# Side-chain substitutions in a minibinder for a DUF1579 domain-containing protein

The starting design was a helical minibinder of 79 residues, modelled against a DUF1579 domain-containing protein from a Verrucomicrobiales bacterium. All structures and binding effects here were predicted from computed interfaces, and none was measured.

Target sequence: MLGCAFAPQIQAQASLADRIAEAQAEWLIKSWEGDVDGSKVSLSFKWVIEGHVIASHFKGNNSESFSLIAVNPESGEVEQTGYNKDGKKNTGSWGPKDEMPFLKLTSKDGEGNSQTMGVGFRLIDENNLELQIFNVDANGTVADFSEFSLEMKSVKAKKKI

Starting binder: EEEEEEEIREMLEQILQKIIQAYNDPGANRFFKRKLRSLIEIAEALQNSDPDDEEEREEEREATERVLNTFYMLMIFFA

Here is the predicted structure of the unmutated complex.
Amino acid sequence: MLGCAFAPQIQAQASLADRIAEAQAEWLIKSWEGDVDGSKVSLSFKWVIEGHVIASHFKGNNSESFSLIAVNPESGEVEQTGYNKDGKKNTGSWGPKDEMPFLKLTSKDGEGNSQTMGVGFRLIDENNLELQIFNVDANGTVADFSEFSLEMKSVKAKKKI
Amino acid sequence: EEEEEEEIREMLEQILQKIIQAYNDPGANRFFKRKLRSLIEIAEALQNSDPDDEEEREEEREATERVLNTFYMLMIFFA
């Protein structure tokens, strides 16, 4: 197919696992914990249908959500759909930003308003990440700099001394 | 359907009241309170602004939305 740019050449979309491998983001698929002034924040990613569907579970001191991540077969985008502790729906899409995995997530608050934020995952080392949280304006434009960040450690990262 | 400026002012007042309530929560940690205090200062400055034209009104609306979004992010991650 090298000589024909106009013909369909790909018969099946890449699986979620293939997309993650291409992005070199396999490191993200585990459990993470952070501490904010004594309060614990946790975020986990777990294959629930191997190669195709990841469950994401976020828990803060006063917040919680559970979501599924999968390739939308019609759009080809990596999409996330889930629910917060108040039963409100969140939806988002995954892609790269500045060479890190990035989620643009839209959620309803307790008053029915929609808020969109960006969440970036910057790898510090094999057991440490920086979660970066960005404002997103009404046009869907992500701010150039994160508004907040926090460090998280993998749950199974025991120091080998 | 209704005047946008009045709606923005009402939204800002409601948001500010909620931020102040969160700031005064005895369970709020020091990092969270520090960020909320900064947000209160921004919101109060917006309340006292006096936009003179449509460009300034649009800036006020955008800034009010940023206050709301920033508060939402703080409540999710740092409350």
């Amino acid at each position: 197919m090298l000589g024909c740019a106009f013909a369909p050449q790909i018969q099946a979309q890449a699986s979620l696992a293939d997309r993650i491998a291409e992005a070199q983001a396999e490191w993200l698929i585990k459990s993470w914990e952070g501490d904010v002034d004594g309060s614990k924040v946790s975020l986990s990613f777990k294959w629930v249908i191997e190669g195709h569907v990841i469950a994401s579970h976020f828990k803060g001191n006063n917040s919680e959500s559970f979501s599924l991540i999968a390739v939308n077969p019609e759009s080809g985008e990596v999409e996330q759909t889930g629910y917060n502790k108040d039963g409100k729906k969140n939806t988002g899409s995954w892609g790269p930003k500045d060479e890190m995995p990035f989620l643009k997530l839209t959620s309803k608050d307790g008053e029915g308003n929609s808020q969109t934020m960006g969440v970036g995952f910057r790898l510090i080392d094999e057991n440490n990440l920086e979660l970066q949280i960005f404002n997103v304006d009404a046009n869907g434009t992500v701010a150039d700099f994160s508004e907040f960040s926090l460090e998280m450690k993998s749950v199974k990262a025991k120091k080998k001394i | 359907e209704e005047e946008e400026e009045e709606e923005i002012r009402e939204m800002l007042e409601q948001i500010l009241q909620k931020i102040i309530q969160a700031y005064n929560d005895p369970g709020a940690n020091r990092f969270f309170k520090r960020k909320l205090r900064s947000l209160i200062e921004i919101a109060e400055a917006l309340q006292n602004s006096d936009p003179d034209d449509e460009e300034e009104r649009e800036e006020e609306r955008e800034a009010t939305e940023r206050v709301l979004n920033t508060f939402y992010m703080l409540m999710i991650f740092f409350a």

The binder's third helix lay across the target's strands. Binder M73, L74, I76, F77 and F78 covered a hydrophobic surface that included target V36, F58, M117, L131, I133, F148 and L150. Binder T70 and Y72 hydrogen-bonded to target N135 and S107, respectively. Binder N29, in a loop, and R30 and F31, in the second helix, met target D37. Binder K35 rested on target F148, and K18 in the first helix formed a salt bridge with target E111.

Each mutant was made from, and compared with, the best design up to that point, called the parent sequence.

## 1. N29E/R30K/E65G/F78Y

Swapped into the parent sequence, N29E/R30K/E65G/F78Y was predicted to impair binding severely. The pose shifted, and binder positions 29 and 30 let go of target D37. Binder F78 had nestled against target V36, I133, F148 and L150, whereas Y78 only grazed target N61. A new carboxylate near D37, a hydroxyl in a hydrophobic site and a helix-weakening glycine could each have contributed.

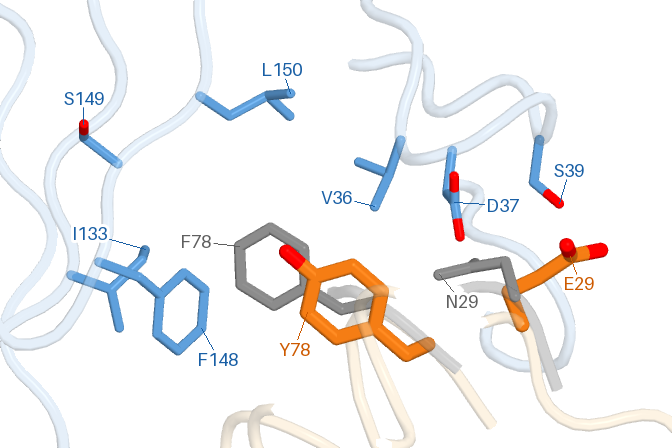
F78Y and N29E near target V36, D37, I133, F148 and L150, with old side chains gray, new ones orange and target residues blue. Only one of the repeated predictions is pictured each time, with dashes for its possible hydrogen bonds; the discussion ignores those that don't recur across predictions.

## 2. I76V

The complex with the binder bearing I76V was predicted to be tighter than with the parent sequence. Valine, one carbon smaller, kept isoleucine's packing against target F58 and its backbone hydrogen bond to target S63. The unchanged contacts did not explain the gain, although the smaller side chain may have fitted more easily. I76V was carried forward.

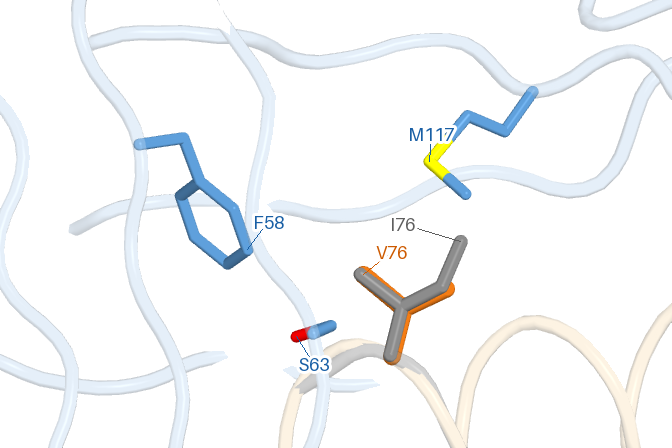
I76V beside target F58, S63 and M117.

## 3. R66H

Mutant R66H behaved in the models as a binder equivalent to the parent sequence. In the third helix, arginine had only brushed target N135, while histidine hydrogen-bonded to both N135 and E147. Binder N69 also gained a hydrogen bond to target N135, but binder T70 lost its own. The polar contacts seemed to have been rearranged without net benefit, and R66 was retained.

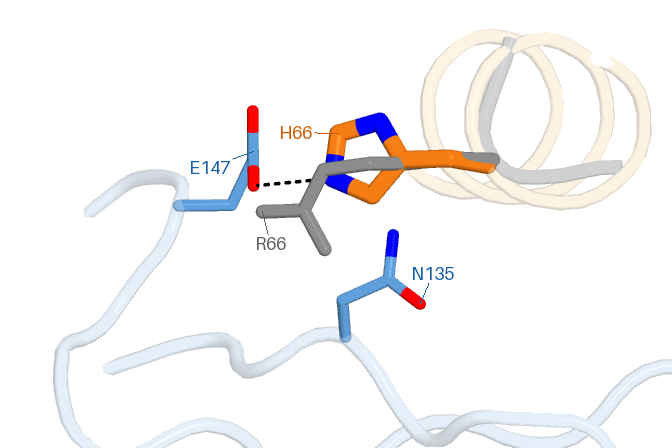
R66H with target N135 and E147.

## 4. N29K/E65D/L68I/F77L

For N29K/E65D/L68I/F77L, the prediction was a large loss of affinity. Binder K29 still lay against target D37 but lacked asparagine's hydrogen bonds to the D37 backbone and to S39. Binder L77 kept target F58 and I133 but no longer reached M117 or L131, suggesting an underfilled hydrophobic site. Binder positions 65 and 68 gave up only marginal contacts. This mutant alone could not apportion the loss.

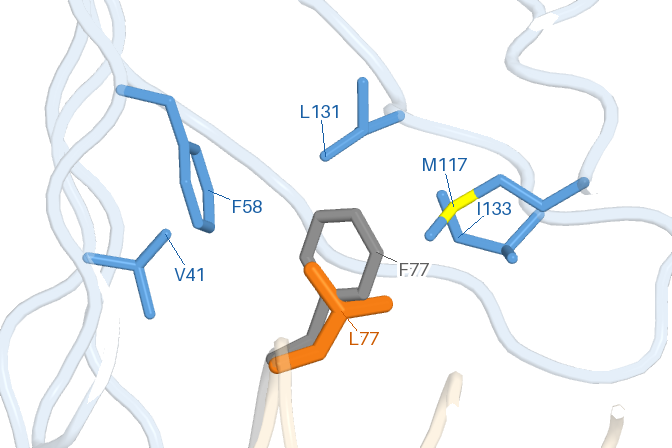
F77L among target V41, F58, M117, L131 and I133.

## 5. Y72S/M73E/L74F/V76A

Introducing Y72S/M73E/L74F/V76A was predicted to weaken binding sharply, and no reliable pose emerged. Serine removed the ring that had rested on target Q115 and M117 and carried a hydroxyl to S107. Glutamate put a charge where methionine had met target M117, I133 and F148. With the side chains facing target F148 and F58 also resized, no single cause could be identified.

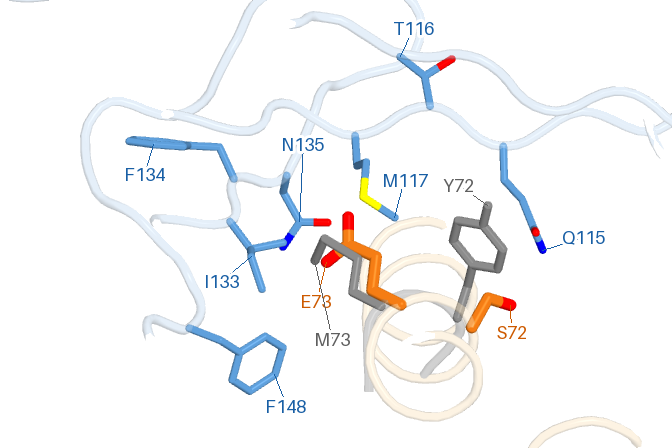
M73E and Y72S, laid onto the parent pose, near target Q115, M117, I133, N135 and F148.

## 6. F77Y

With F77Y, the modelled complex was likely much looser than with the parent sequence, and the binder could not be placed with confidence. Phenylalanine had sat among target F58, M117, L131 and I133. Tyrosine adds only a hydroxyl, but these hydrophobic side chains probably offered it neither room nor a good hydrogen-bonding partner.

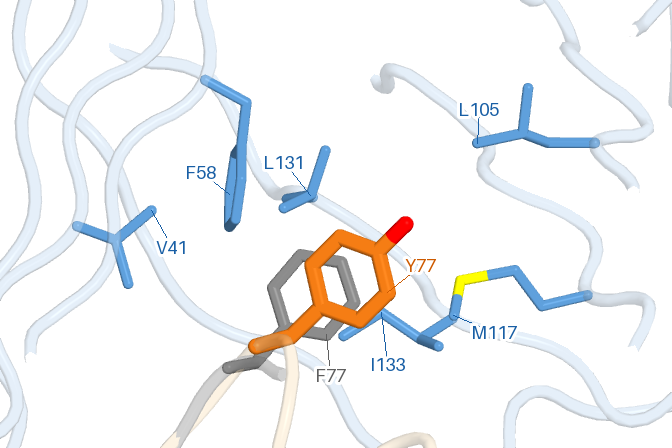
F77Y, laid onto the parent pose, among target F58, M117, L131 and I133.

## 7. F31Q/E65D/T70S/L74E

Mutant F31Q/E65D/T70S/L74E behaved as a badly compromised binder in the predictions, with no dependable pose. Binder F31 had covered target V36 and D37, T70 had lain against target E147 and F148, and L74 had also touched F148. Their replacements were all more polar, and E74 probably brought a negative charge close to that aromatic ring. The individual effects remained unresolved.

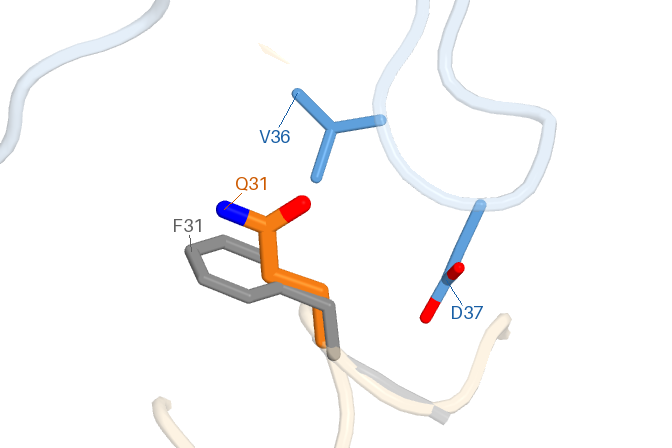
F31Q, laid onto the parent pose, beside target V36 and D37.

## 8. F31T

F31T alone gave a predicted loss of affinity. Phenylalanine had packed against target V36 and D37 and made a backbone hydrogen bond to D37. Threonine held no steady contact, and the binder adopted a different pose. In this parent sequence, the ring may have helped position the second helix.

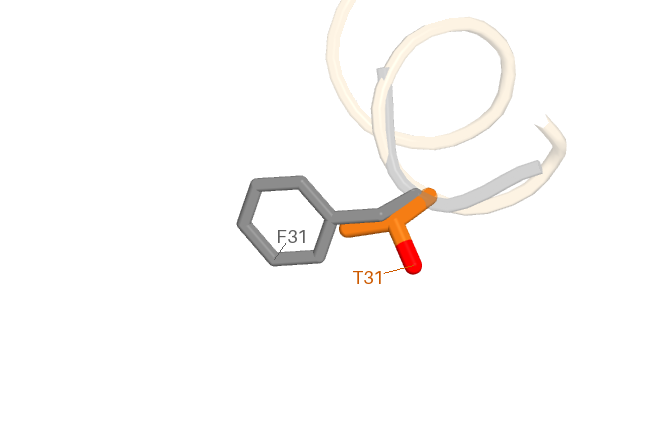
F31T, with the parent binder laid onto the mutant's pose and no target residue near enough to draw.

## 9. R30A/F31V/L68F/L74E

Placed in the parent sequence, R30A/F31V/L68F/L74E was expected to impair binding heavily, and the pose was uncertain. Binder R30 and L68 had only skimmed target D37 and Q115, respectively. The firmer contacts at stake were those of binder F31 with target V36 and D37, and of binder L74 with target F148. Shrinking the first and charging the second were plausible causes, though neither was isolated.

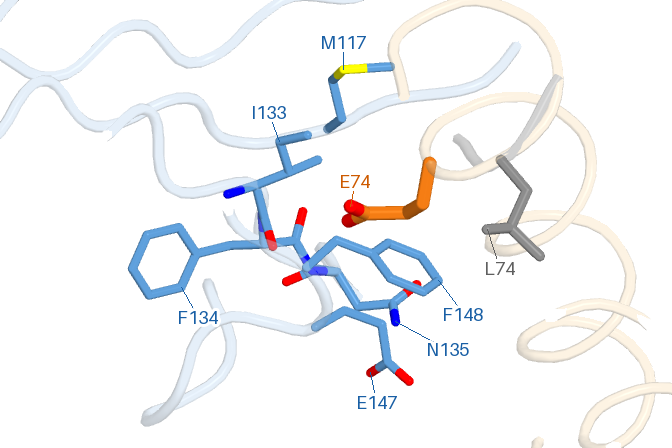
L74E, laid onto the parent pose, near target I133, N135, E147 and F148.

## 10. N69S/Y72L/M73W/F77W

The complex bearing N69S/Y72L/M73W/F77W was predicted to be far looser than the parent complex, and no trustworthy pose was found. Tryptophans replaced both binder residues that had shared target M117 and I133, possibly crowding that surface. Leucine also lacked the hydroxyl with which binder Y72 had reached target S107, while serine replaced an asparagine that made only light contact.

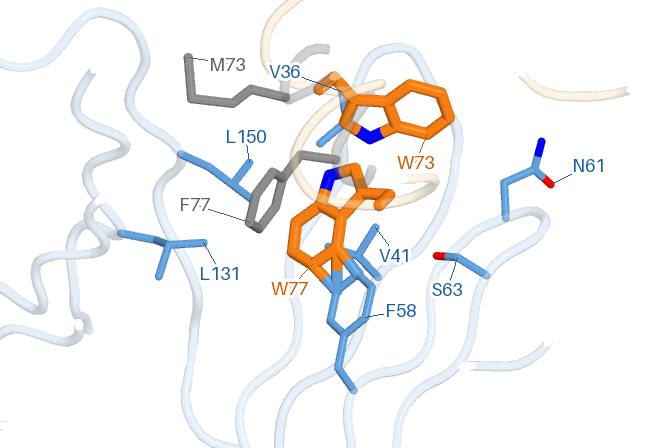
F77W and M73W with target V36, V41, F58, L131 and L150.

## 11. R66Y

Mutant R66Y was computed to bind about as well as the parent sequence. Tyrosine traded arginine's glancing contact with target N135 for packing and a hydrogen bond with target E147. Binder E65 picked up target D137 and A138, while binder T70 lost its packing on E147. As with histidine, new contacts at this polar edge brought no evident advantage, and R66 stayed.

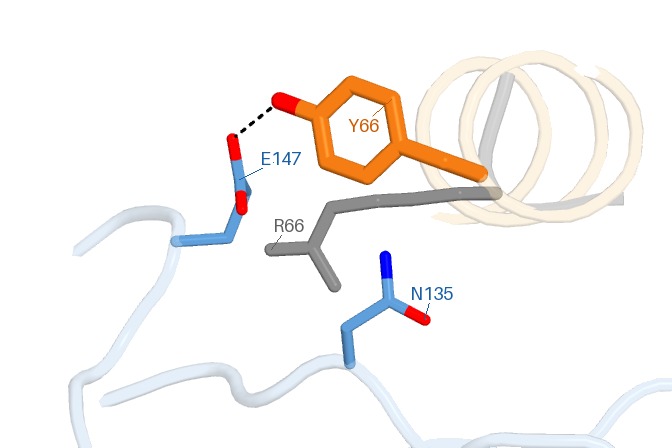
R66Y with target N135 and E147.

## 12. V76Y

The prediction for V76Y was a loss of affinity. Tyrosine kept valine's contacts with target F58 and S63, reached M117 and hydrogen-bonded to S65. Binder F77 and A79 gained contacts too. However, binder K35 and T70 came off target F148, and binder N29 lost its hydrogen bond to the target D37 backbone. The bulky ring may have made its contacts at the expense of the fit elsewhere.

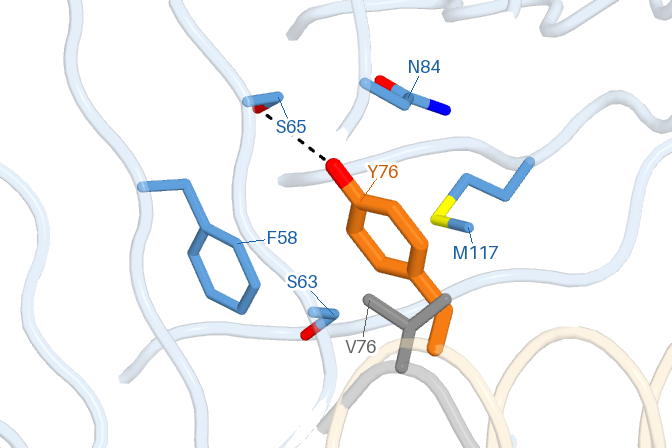
V76Y among target F58, S63, S65 and M117.

## 13. F77L

Swapped in alone, F77L was predicted to impair binding severely. Leucine touched target F58, I133 and F148 but lost M117 and L131, and binder F78 lost its backbone hydrogen bond to target S39. This substitution could therefore have accounted for the large loss in mutant 4. Together with F77Y, it suggested that the site needed both the reach and the nonpolar character of a phenyl ring.

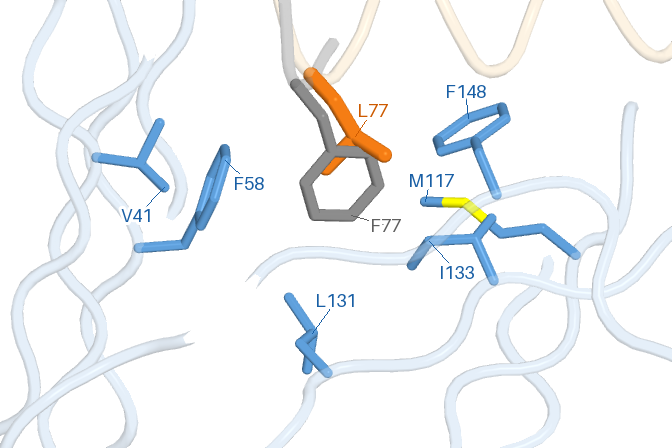
F77L among target F58, M117, L131, I133 and F148.

## 14. M73L

The modelled complex bearing M73L was likely no different in strength from the parent complex. Leucine kept methionine's contacts with target M117, I133, N135 and F148 but gave up F134 and E147. Binder V76 gained target M117 and binder F77 gained target F148, while binder K35 and T70 left F148. Neighbouring side chains appeared able to compensate, and M73 remained in the parent sequence.

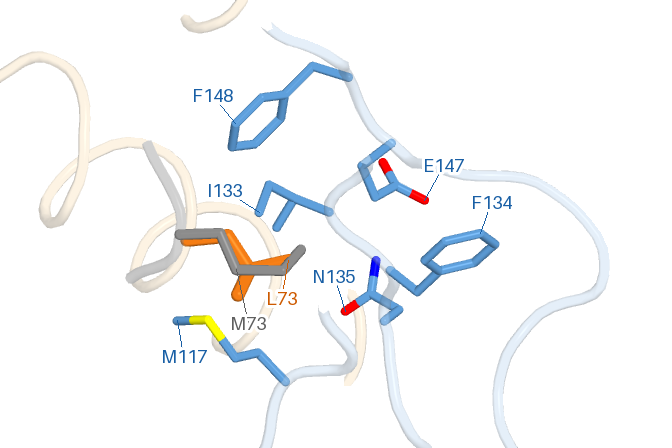
M73L against target M117, I133, N135, E147 and F148.

## 15. L74R

Mutant L74R behaved as a much weaker binder in the models and had no well-defined pose. Leucine's only packing partner had been target F148. Arginine might in principle have paired with nearby target E147, but a long, charged side chain was probably a poor replacement for that hydrophobic contact. The glutamate in mutants 7 and 9 was consistent with this reading.

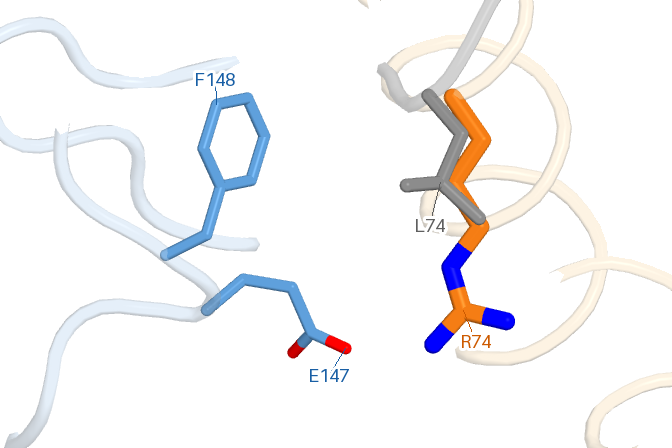
L74R, near target E147 and F148.

## 16. N69Y

N69Y brought a large predicted loss of affinity. Asparagine, in the third helix, had lightly touched target Q115, N135 and V136, whereas tyrosine packed against Q115 alone. The contacts did not account for so large a change, though the ring may have been too bulky for this spot.

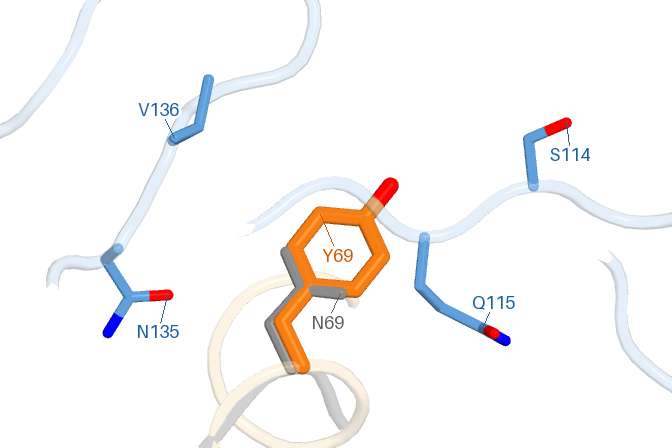
N69Y among target S114, Q115, N135 and V136.

## 17. N29R/F31T/T70I/M73A

Swapped into the parent sequence, N29R/F31T/T70I/M73A was predicted to boost binding. Binder R29 kept asparagine's hydrogen bonds to the target D37 backbone and S39, and placed a positive charge by that acidic residue. Binder T31 gave up target V36 but added a hydrogen bond to D37. Binder I70 retained only target E147, and N69 took over the hydrogen bond to target N135. Of methionine's broad footprint, A73 kept only target F148, which binder F77 now also reached.

F31T had lowered predicted affinity on its own, so its effect apparently depended on the accompanying substitutions. None could be credited individually, and all four were carried forward.

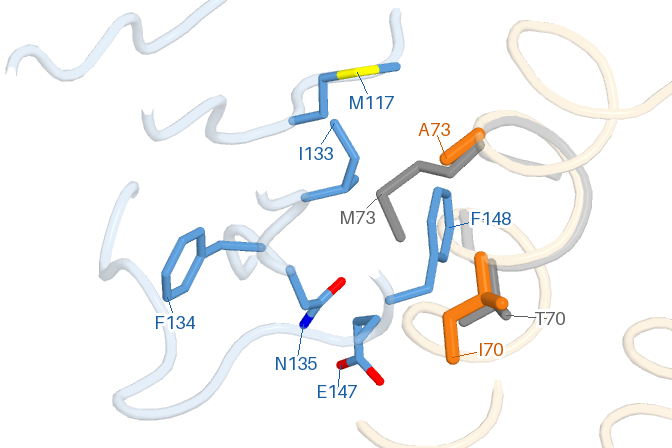
M73A and T70I near target M117, I133, N135, E147 and F148.

## The resulting design and the target's preferences

The best design overall carried N29R/F31T/T70I/M73A/I76V. It was predicted to bind better than the starting design, with a confidently modelled interface.

Final binder: EEEEEEEIREMLEQILQKIIQAYNDPGARRTFKRKLRSLIEIAEALQNSDPDDEEEREEEREATERVLNIFYALMVFFA

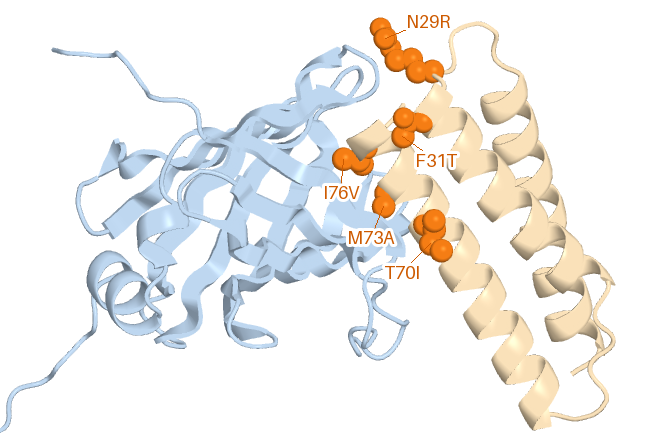
The whole final complex, with the target pale blue, the binder pale orange and side chains that differ from the start shown as orange spheres.

The predictions favored a hydrophobic core on the third helix. Binder position 77 called for phenylalanine against target F58, M117, L131 and I133, position 74 for leucine on target F148, and position 76 for a compact valine on target F58. Binder F78, on target V36 and F148, and Y72, hydrogen-bonded to target S107, also persisted, although neither was tested alone. Position 73 was more forgiving, accepting leucine and, in combination, alanine.

Around that core, the models favored polar partners: binder R29 and T31 together at target D37, as part of the combined change, and a small asparagine at position 69 near target N135. Binder R66 ended in a salt bridge with target E147, but histidine and tyrosine had served equally well in the earlier parent sequence. The predictions argued against shrinking F77 or giving it a hydroxyl, charging position 74, placing a bulky ring at 69 or 76, and replacing F31 with threonine in isolation.